# Nanobody replacements against a bacterial RNase

A tyrosine on a helix, with leucine and isoleucine close by, was the most distinctive residue of the site on the target, an RNase from the Terrabacteria group. All structures and binding effects described here were computed, and none was measured.

Target sequence: MEKDLKFQNITHKKMDFDQVFDHILTFMKKDPLGNYRLMLGTDSQIHPSHTIFITGIVIQRVGKGAWACFCKKLISRKMTTLHERISYETSLTEHIASLFTEDKKNEMIDIILPHIYKGATFTMEGHIDIGSGERNRTRLYVNEMVARIESLGIEPKIKPDSIAASSYANKYTK

Starting nanobody sequence: DVQLVESGGGLVQPGGSLRLSCAASESISTLLYVAWYRQGPGEQRELVAVIFFNGRTNYADSVKGRFTISRDNAKNMVYLLMSNLRPEDTAVYYCNRGEYAPWGQGTQVTVSS

This is the structural model for those sequences.
């Protein structure tokens, strides 16, 4: 487990995962009768000498705002092969998903459980920054990434339903 | 997407038992939870029972001690065993797995008075 992962957003410039998780719980506790989506995803930016991967964590209260953060991973080489790049993106998403342990999932469940009978919901989603309308070869890559995300017990999303991690992270990367 | 299909409803006398089934199109072992709801005539849909990925369960007060939710991951099935049924348990019963999942047609349970 990488205790050294550092997360940030516009309000908090340096958080470990325990701090991120506390923000998620606080966000959920403000309106436990909400419909919550916990969205995890990674996208990348290719540069001549390196590749930057941005993994986002977003907790959304459907129709009522969101809290988000991200972490960055720099790889000191240009990743030009699509399959390698999306496989690495998925690996980073898998790692972040693994930080949501059974105990942490139970803490989130405990917040919504008293209200589930009134319609409160909670889903975890893995967002993949490619779509199903691609050529046959690319479609095989999409199917592979979808299967990997499903194996984590979270719902995969692909374009156009997926949200690129950099959508939130670009707000915070400068 | 995991599709969930309800079955096992029917006509039963007060005090009787029924087992409802929720068949999943894919593995249920990875779903965060599956829940049973019911909706009586002219009523709002209400939660009846929920089972989580780790086996935790919860029940509405009106059914505690009478209903048991369970799952069989090998068969991709979630069950609702209803015992000591009462006329007020008459409803269409639905199972669902989370936000944005479409509701099925449900299965009718009728407890004769």
């Amino acid at each position: 487990m990488e205790k050294d992962l550092k997360f940030q957003n516009i309000t908090h410039k340096k958080m470990d995962f325990d701090q991120v998780f506390d923000h998620i719980l606080t966000f959920m506790k403000k309106d436990p009768l909400g419909n919550y989506r916990l969205m995890l995803g990674t996208d990348s930016q290719i540069h001549p000498s390196h590749t930057i991967f941005i993994t986002g964590i977003v907790i959304q209260r459907v129709g009522k705002g969101a809290w988000a953060c991200f972490c960055k991973k720099l790889i000191s080489r240009k990743m030009t092969t699509l399959h390698e790049r999306i496989s690495y993106e998925t690996s980073l998403t898998e790692h972040i998903a693994s930080l949501f342990t059974e105990d942490k999932k139970n803490e989130m469940i405990d917040i919504i459980l008293p209200h589930i009978y009134k319609g409160a919901t909670f889903t975890m989603e893995g967002h993949i920054d490619i779509g199903s309308g691609e050529r046959n070869r690319t479609r095989l890559y999409v199917n592979e990434m979808v299967a990997r995300i499903e194996s984590l017990g979270i719902e995969p999303k692909i374009k156009p339903d997926s949200i690129a991690a950099s959508s939130y992270a670009n707000k915070y990367t400068k | 997407d995991v599709q969930l299909v309800e079955s096992g409803g029917g006509l039963v006398q007060p005090g009787g038992s029924l087992r409802l089934s929720c068949a999943a199109s894919e593995s249920i072992s990875t779903l965060l939870y599956v829940a049973w709801y019911r909706q009586g005539p002219g009523e709002q849909r209400e939660l009846v029972a929920v089972i989580f990925f780790n086996g935790r369960t919860n029940y509405a007060d009106s059914v505690k001690g009478r209903f048991t939710i369970s799952r069989d991951n090998a068969k991709n099935m979630v069950y609702l065993l209803m015992s000591n049924l009462r006329p007020e348990d008459t409803a269409v019963y639905y199972c669902n797995r989370g936000e944005y999942a479409p509701w099925g047609q449900g299965t009718q349970v009728t407890v004769s008075s």

Numbering ran sequentially along each chain, not by an antibody scheme. Every replacement was made in the binder, on the best design so far, called the parent sequence.

1. T30Y in CDR1 and R56L in CDR2 added a ring and removed a positive charge. The old contacts were unknown, because the starting nanobody could not be placed reliably on the target. The predicted consequence was that binding worsened. The placement stayed uncertain, and the pair was dropped.

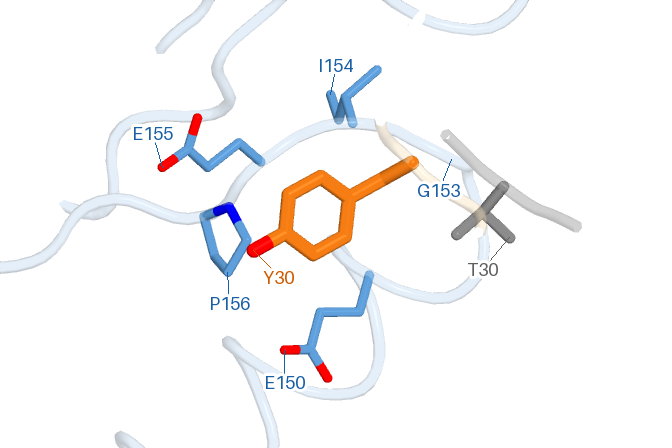
T30Y is shown with target E150, I154 and E155, with the old side chain gray, the new one orange and the target's residues blue. The close-ups each come from a single predicted structure, whose polar contacts are dashed; the text goes by what most predictions agree on, which may be fewer bonds.

2. T30N and Y33V put an amide and a small branched side chain into CDR1, at positions with no known partners. Introducing them lowered predicted binding. No dependable model emerged to explain why, and neither was kept.

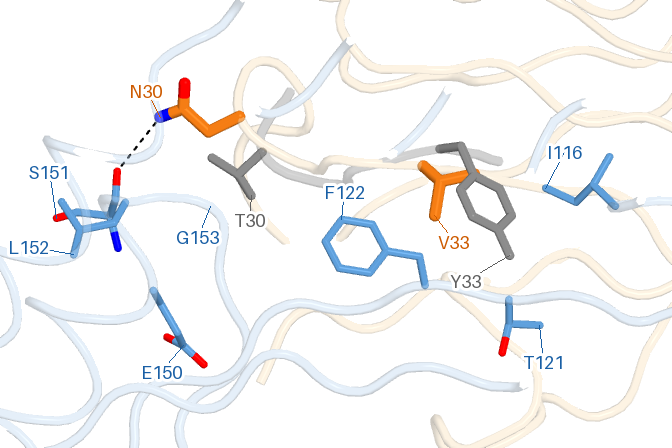
T30N and Y33V are shown with target I116, F122, E150 and G153.

3. V50W enlarged a CDR2 side chain and E99D shortened an acid in CDR3, again with the old contacts unknown. In this mutant, modelled binding was diminished. Its position on the target remained doubtful, and the parent sequence stood.

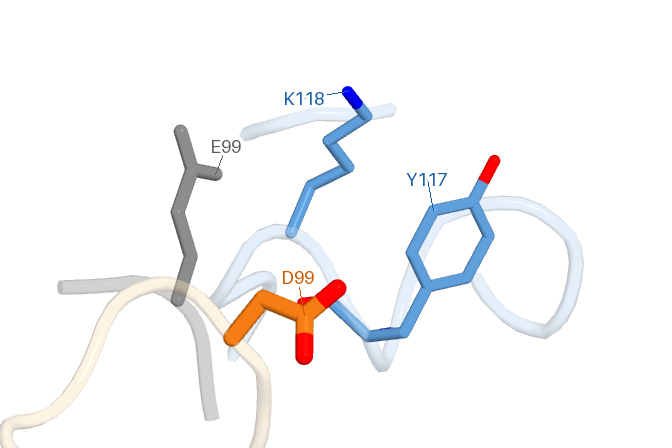
E99D is shown with target Y117 and K118, with the old binder laid onto the new pose.

4. T30R in CDR1 and F53E in CDR2 gave charges to neutral positions whose partners were undetermined. Once they were introduced, the nanobody became a weaker predicted binder. There were no trustworthy contacts to interpret, and both were discarded.

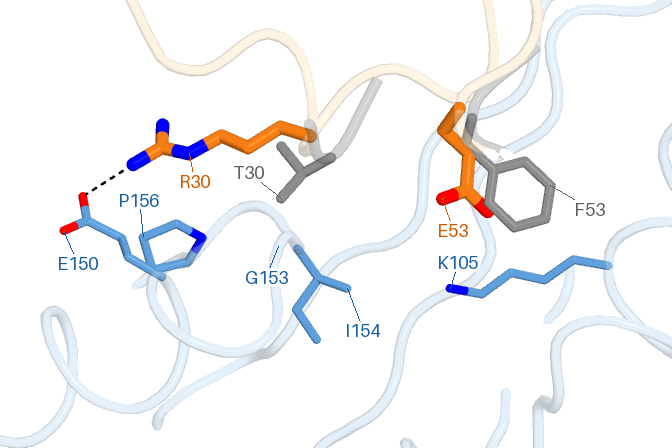
T30R and F53E are shown with target K105, E150 and I154, with the old binder laid onto the new pose.

5. N54F and R56Q made CDR2 more hydrophobic and less positive, with no established contacts to start from. The computed result was that binding worsened. The complex was still unresolved, so the cause was unclear, and the pair was set aside.

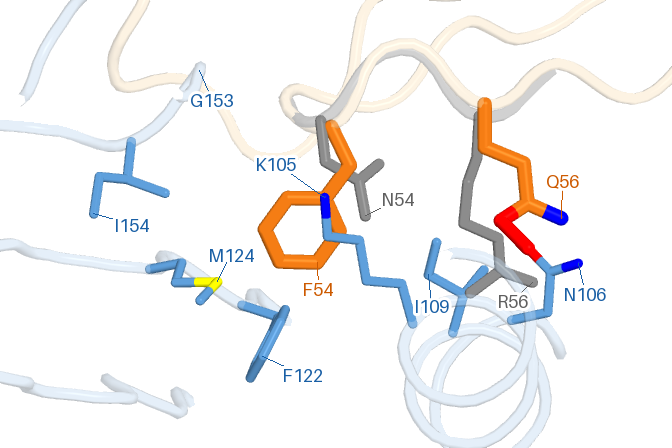
N54F and R56Q are shown with target K105, N106, I109 and F122, with the old binder laid onto the new pose.

6. V50E in CDR2 and R97Y in CDR3, likewise without known partners, made the binder more negative. Introducing them reduced expected binding. The design found no settled orientation, and the starting nanobody remained the parent sequence.

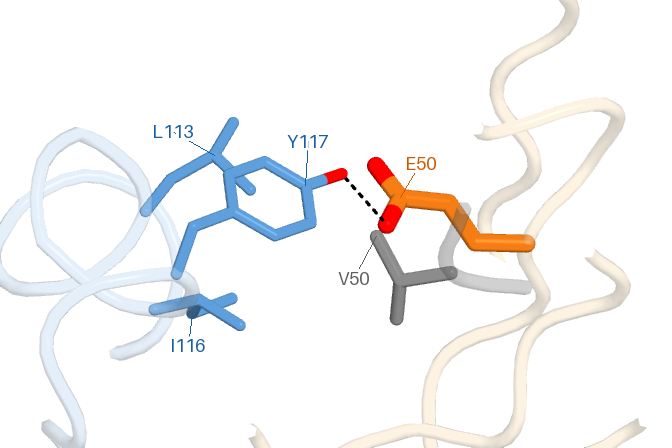
V50E is shown with target L113, I116 and Y117.

7. T30V exchanged a hydroxyl for a methyl in CDR1, and E99Y exchanged an acid for an aromatic ring in CDR3. Neither old residue had assignable contacts. In this mutant, predicted binding was greatly enhanced, and it became the parent sequence. The nanobody now took a well-defined position, with V30 against target E150, I154 and E155, and Y99 against target N35, V62 and T121. Valine plausibly suited the isoleucine and the carbon stems of the glutamates, while tyrosine offered a broad packing face. Their separate contributions were unknown.

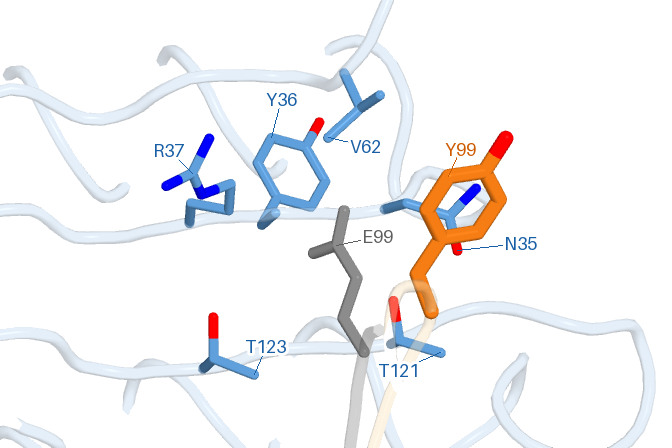
E99Y is shown with target N35, R37, V62 and T121.

8. Y33Q removed a CDR1 ring that rested on target I116 and F122, and F52I removed a CDR2 ring that rested on target I109 and L113. With both introduced, the nanobody became a weaker binder in the prediction, and they were dropped. I52 kept the same partners, but Q33 only grazed target T121 and F122. Binder N58 also lost its packing on target L113 and Y117 and its backbone hydrogen bond to Y117. The smaller side chains may have seated CDR2 less well along this hydrophobic stretch.

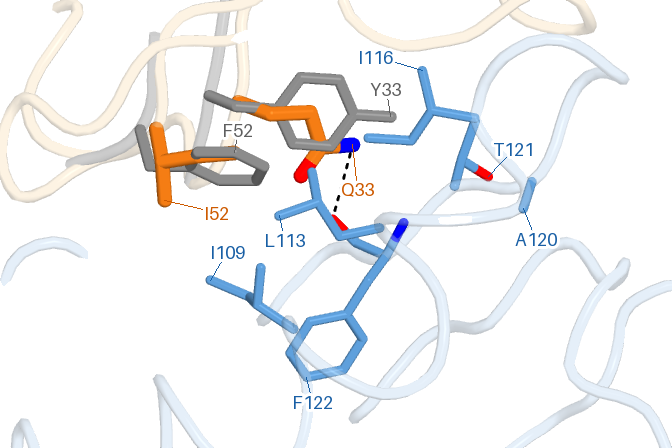
Y33Q and F52I are shown with target I109, L113, I116 and F122.

9. Y59F altered a CDR2 residue whose backbone hydrogen-bonded to target Y117, and Y99H altered the CDR3 ring lying on target N35, V62 and T121. The modelled consequence was that binding roughly held, and the parent sequence was unchanged. F59 made no lasting contact, binder N58 lost its backbone bond to target Y117, and H99 lay against target T123. The new packing may have offset the losses.

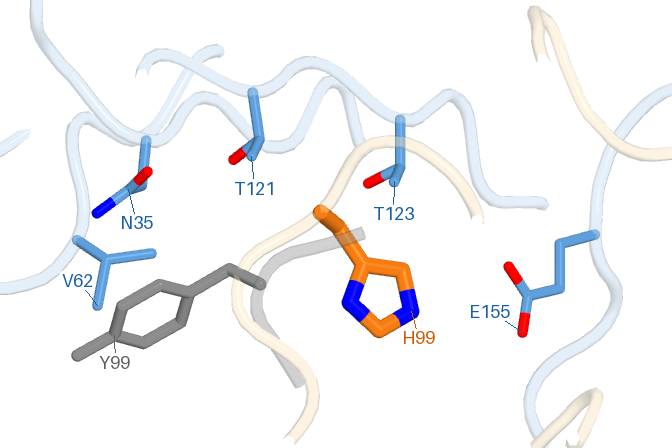
Y99H is shown with target N35, V62, T121 and T123.

10. V30R lengthened and charged the CDR1 residue against target E150, I154 and E155, while F53W enlarged the CDR2 ring against target E102, K105 and I109. Introducing them sharply lowered predicted binding, and neither was carried forward. The nanobody could no longer be placed with confidence. Either side chain may have been too bulky, even though the nearby target acids might seem to suit arginine.

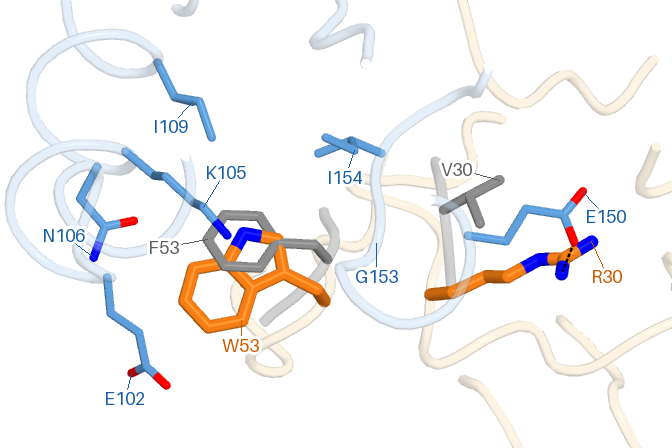
V30R and F53W are shown with target E102, K105, I109, E150 and I154.

11. Y59H changed the CDR2 residue bonded through its backbone to target Y117, and Y100F removed the hydroxyl from a CDR3 ring lying on target R37 and V62. The mutant showed enhanced computed binding and became the parent sequence. Both new residues kept those contacts, and binder V30 gained a backbone-to-backbone hydrogen bond with target E155. The ring alone apparently sufficed at position 100. A small shift toward the target's strand might explain the gain, though neither replacement was tried alone.

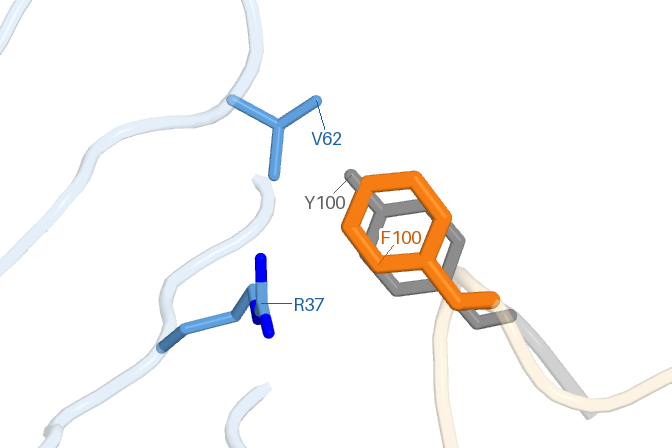
Y100F is shown with target R37 and V62.

12. S29E and V30R placed opposite charges side by side in CDR1. S29 had only brushed target G153, whereas V30 had packed against target E150, I154 and E155 and bonded to the E155 backbone. Once the pair was introduced, the nanobody became a far weaker predicted binder, and the design was discarded. E29 found no steady partner. R30 lay on target S151, L152 and G153 and hydrogen-bonded to the S151 backbone. Binder L32 traded target T123 and M124 for I109, and binder Y33 lost its packing on target F122. CDR1 had probably been displaced, at a cost that new contacts elsewhere did not repay.

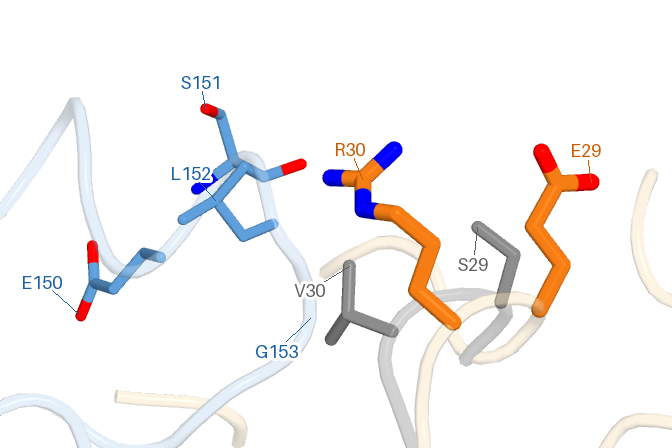
S29E and V30R are shown with target E150, S151, L152 and G153, with the old binder laid onto the new pose.

13. Y33S removed the CDR1 ring that packed against target F122 and hydrogen-bonded to its backbone. N58D charged a CDR2 residue that touched target L113 and Y117 and bonded to Y117 through both backbone and side chain. The predicted consequence was that binding improved, giving a new parent sequence. D58 kept those interactions and also reached target I116. S33 scarcely met target F122, binder L32 left target M124, and binder R97 came near the like-charged target K157. A carboxylate may have accepted the tyrosine's hydrogen bond better than an amide did, but the effects of the replacements could not be separated.

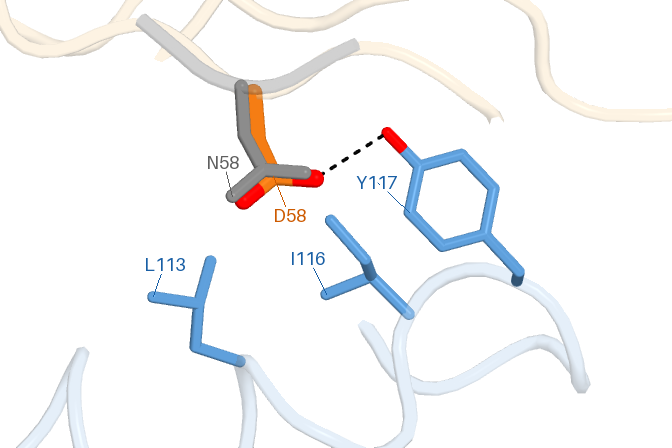
N58D is shown with target L113, I116 and Y117.

14. F53Y added a hydroxyl to the CDR2 ring against target E102, K105 and I109. G98I added a branched side chain in CDR3, where glycine had just skimmed target T123. Introducing them greatly lowered expected binding, and the parent sequence stood. No reliable complex remained. The hydroxyl may have been costly to bury, or isoleucine may have crowded the loop.

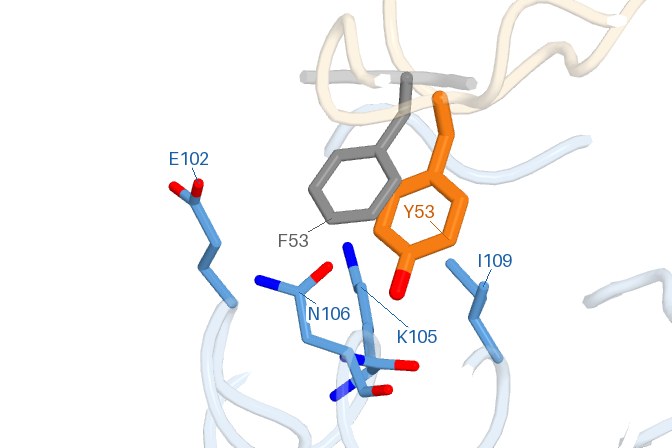
F53Y is shown with target E102, K105, N106 and I109, with the variant laid onto the earlier design's pose.

15. F53I removed the same ring from target E102, K105 and I109, and N54V removed the neighbouring CDR2 amide that hydrogen-bonded to target E102 and N106. In this mutant, modelled binding was diminished, and the pair was not kept. I53 touched target G153 instead, while V54 lay against target E102 and K105 without hydrogen bonds. Losing the ring and the polar bonds probably outweighed new packing by binder L32 on target M124 and binder F52 on target I112.

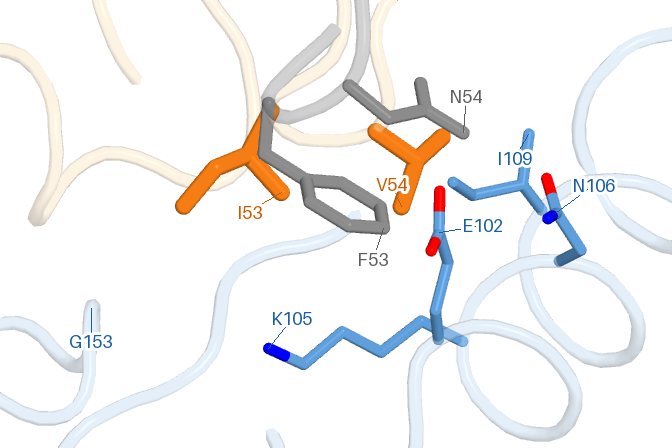
F53I and N54V are shown with target E102, K105, N106, I109 and G153.

Design 13 was the best overall, with far better predicted binding than the start and a confidently modelled interface. It carried T30V, Y33S, N58D, Y59H, E99Y and Y100F.

Final sequence: DVQLVESGGGLVQPGGSLRLSCAASESISVLLSVAWYRQGPGEQRELVAVIFFNGRTDHADSVKGRFTISRDNAKNMVYLLMSNLRPEDTAVYYCNRGYFAPWGQGTQVTVSS

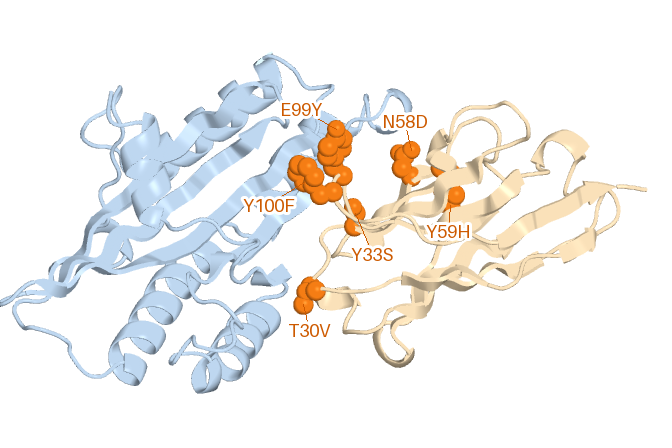
The whole final complex is shown with the target pale blue, the binder pale orange and the side chains that differ from the start as orange spheres.

The predictions favored a binder that covered the target's helical I109, L113, I116 and Y117, using hydrophobic L47, F52 and F53 together with D58. Target Y117 took hydrogen bonds from the aspartate side chain and from the backbone of binder positions 58 to 60. Polar partners suited the helix's polar residues: binder N54 bonded to target E102 and N106, and binder R56 formed a salt bridge with target D110.

Around the target's strands, the predictions favored a small nonpolar residue at binder position 30 beside target I154, leucine at 32 against target F122 and T123, and rings at 99 and 100 over target N35, R37 and V62. Binder D1 and R97 added salt bridges to target K157 and E155, respectively, and binder position 33 did not need a ring. The predictions disfavored designs with arginine at 30, a replacement for phenylalanine at 52 or 53, or a hydrophobic residue at 54, although each of these was seen only alongside another replacement.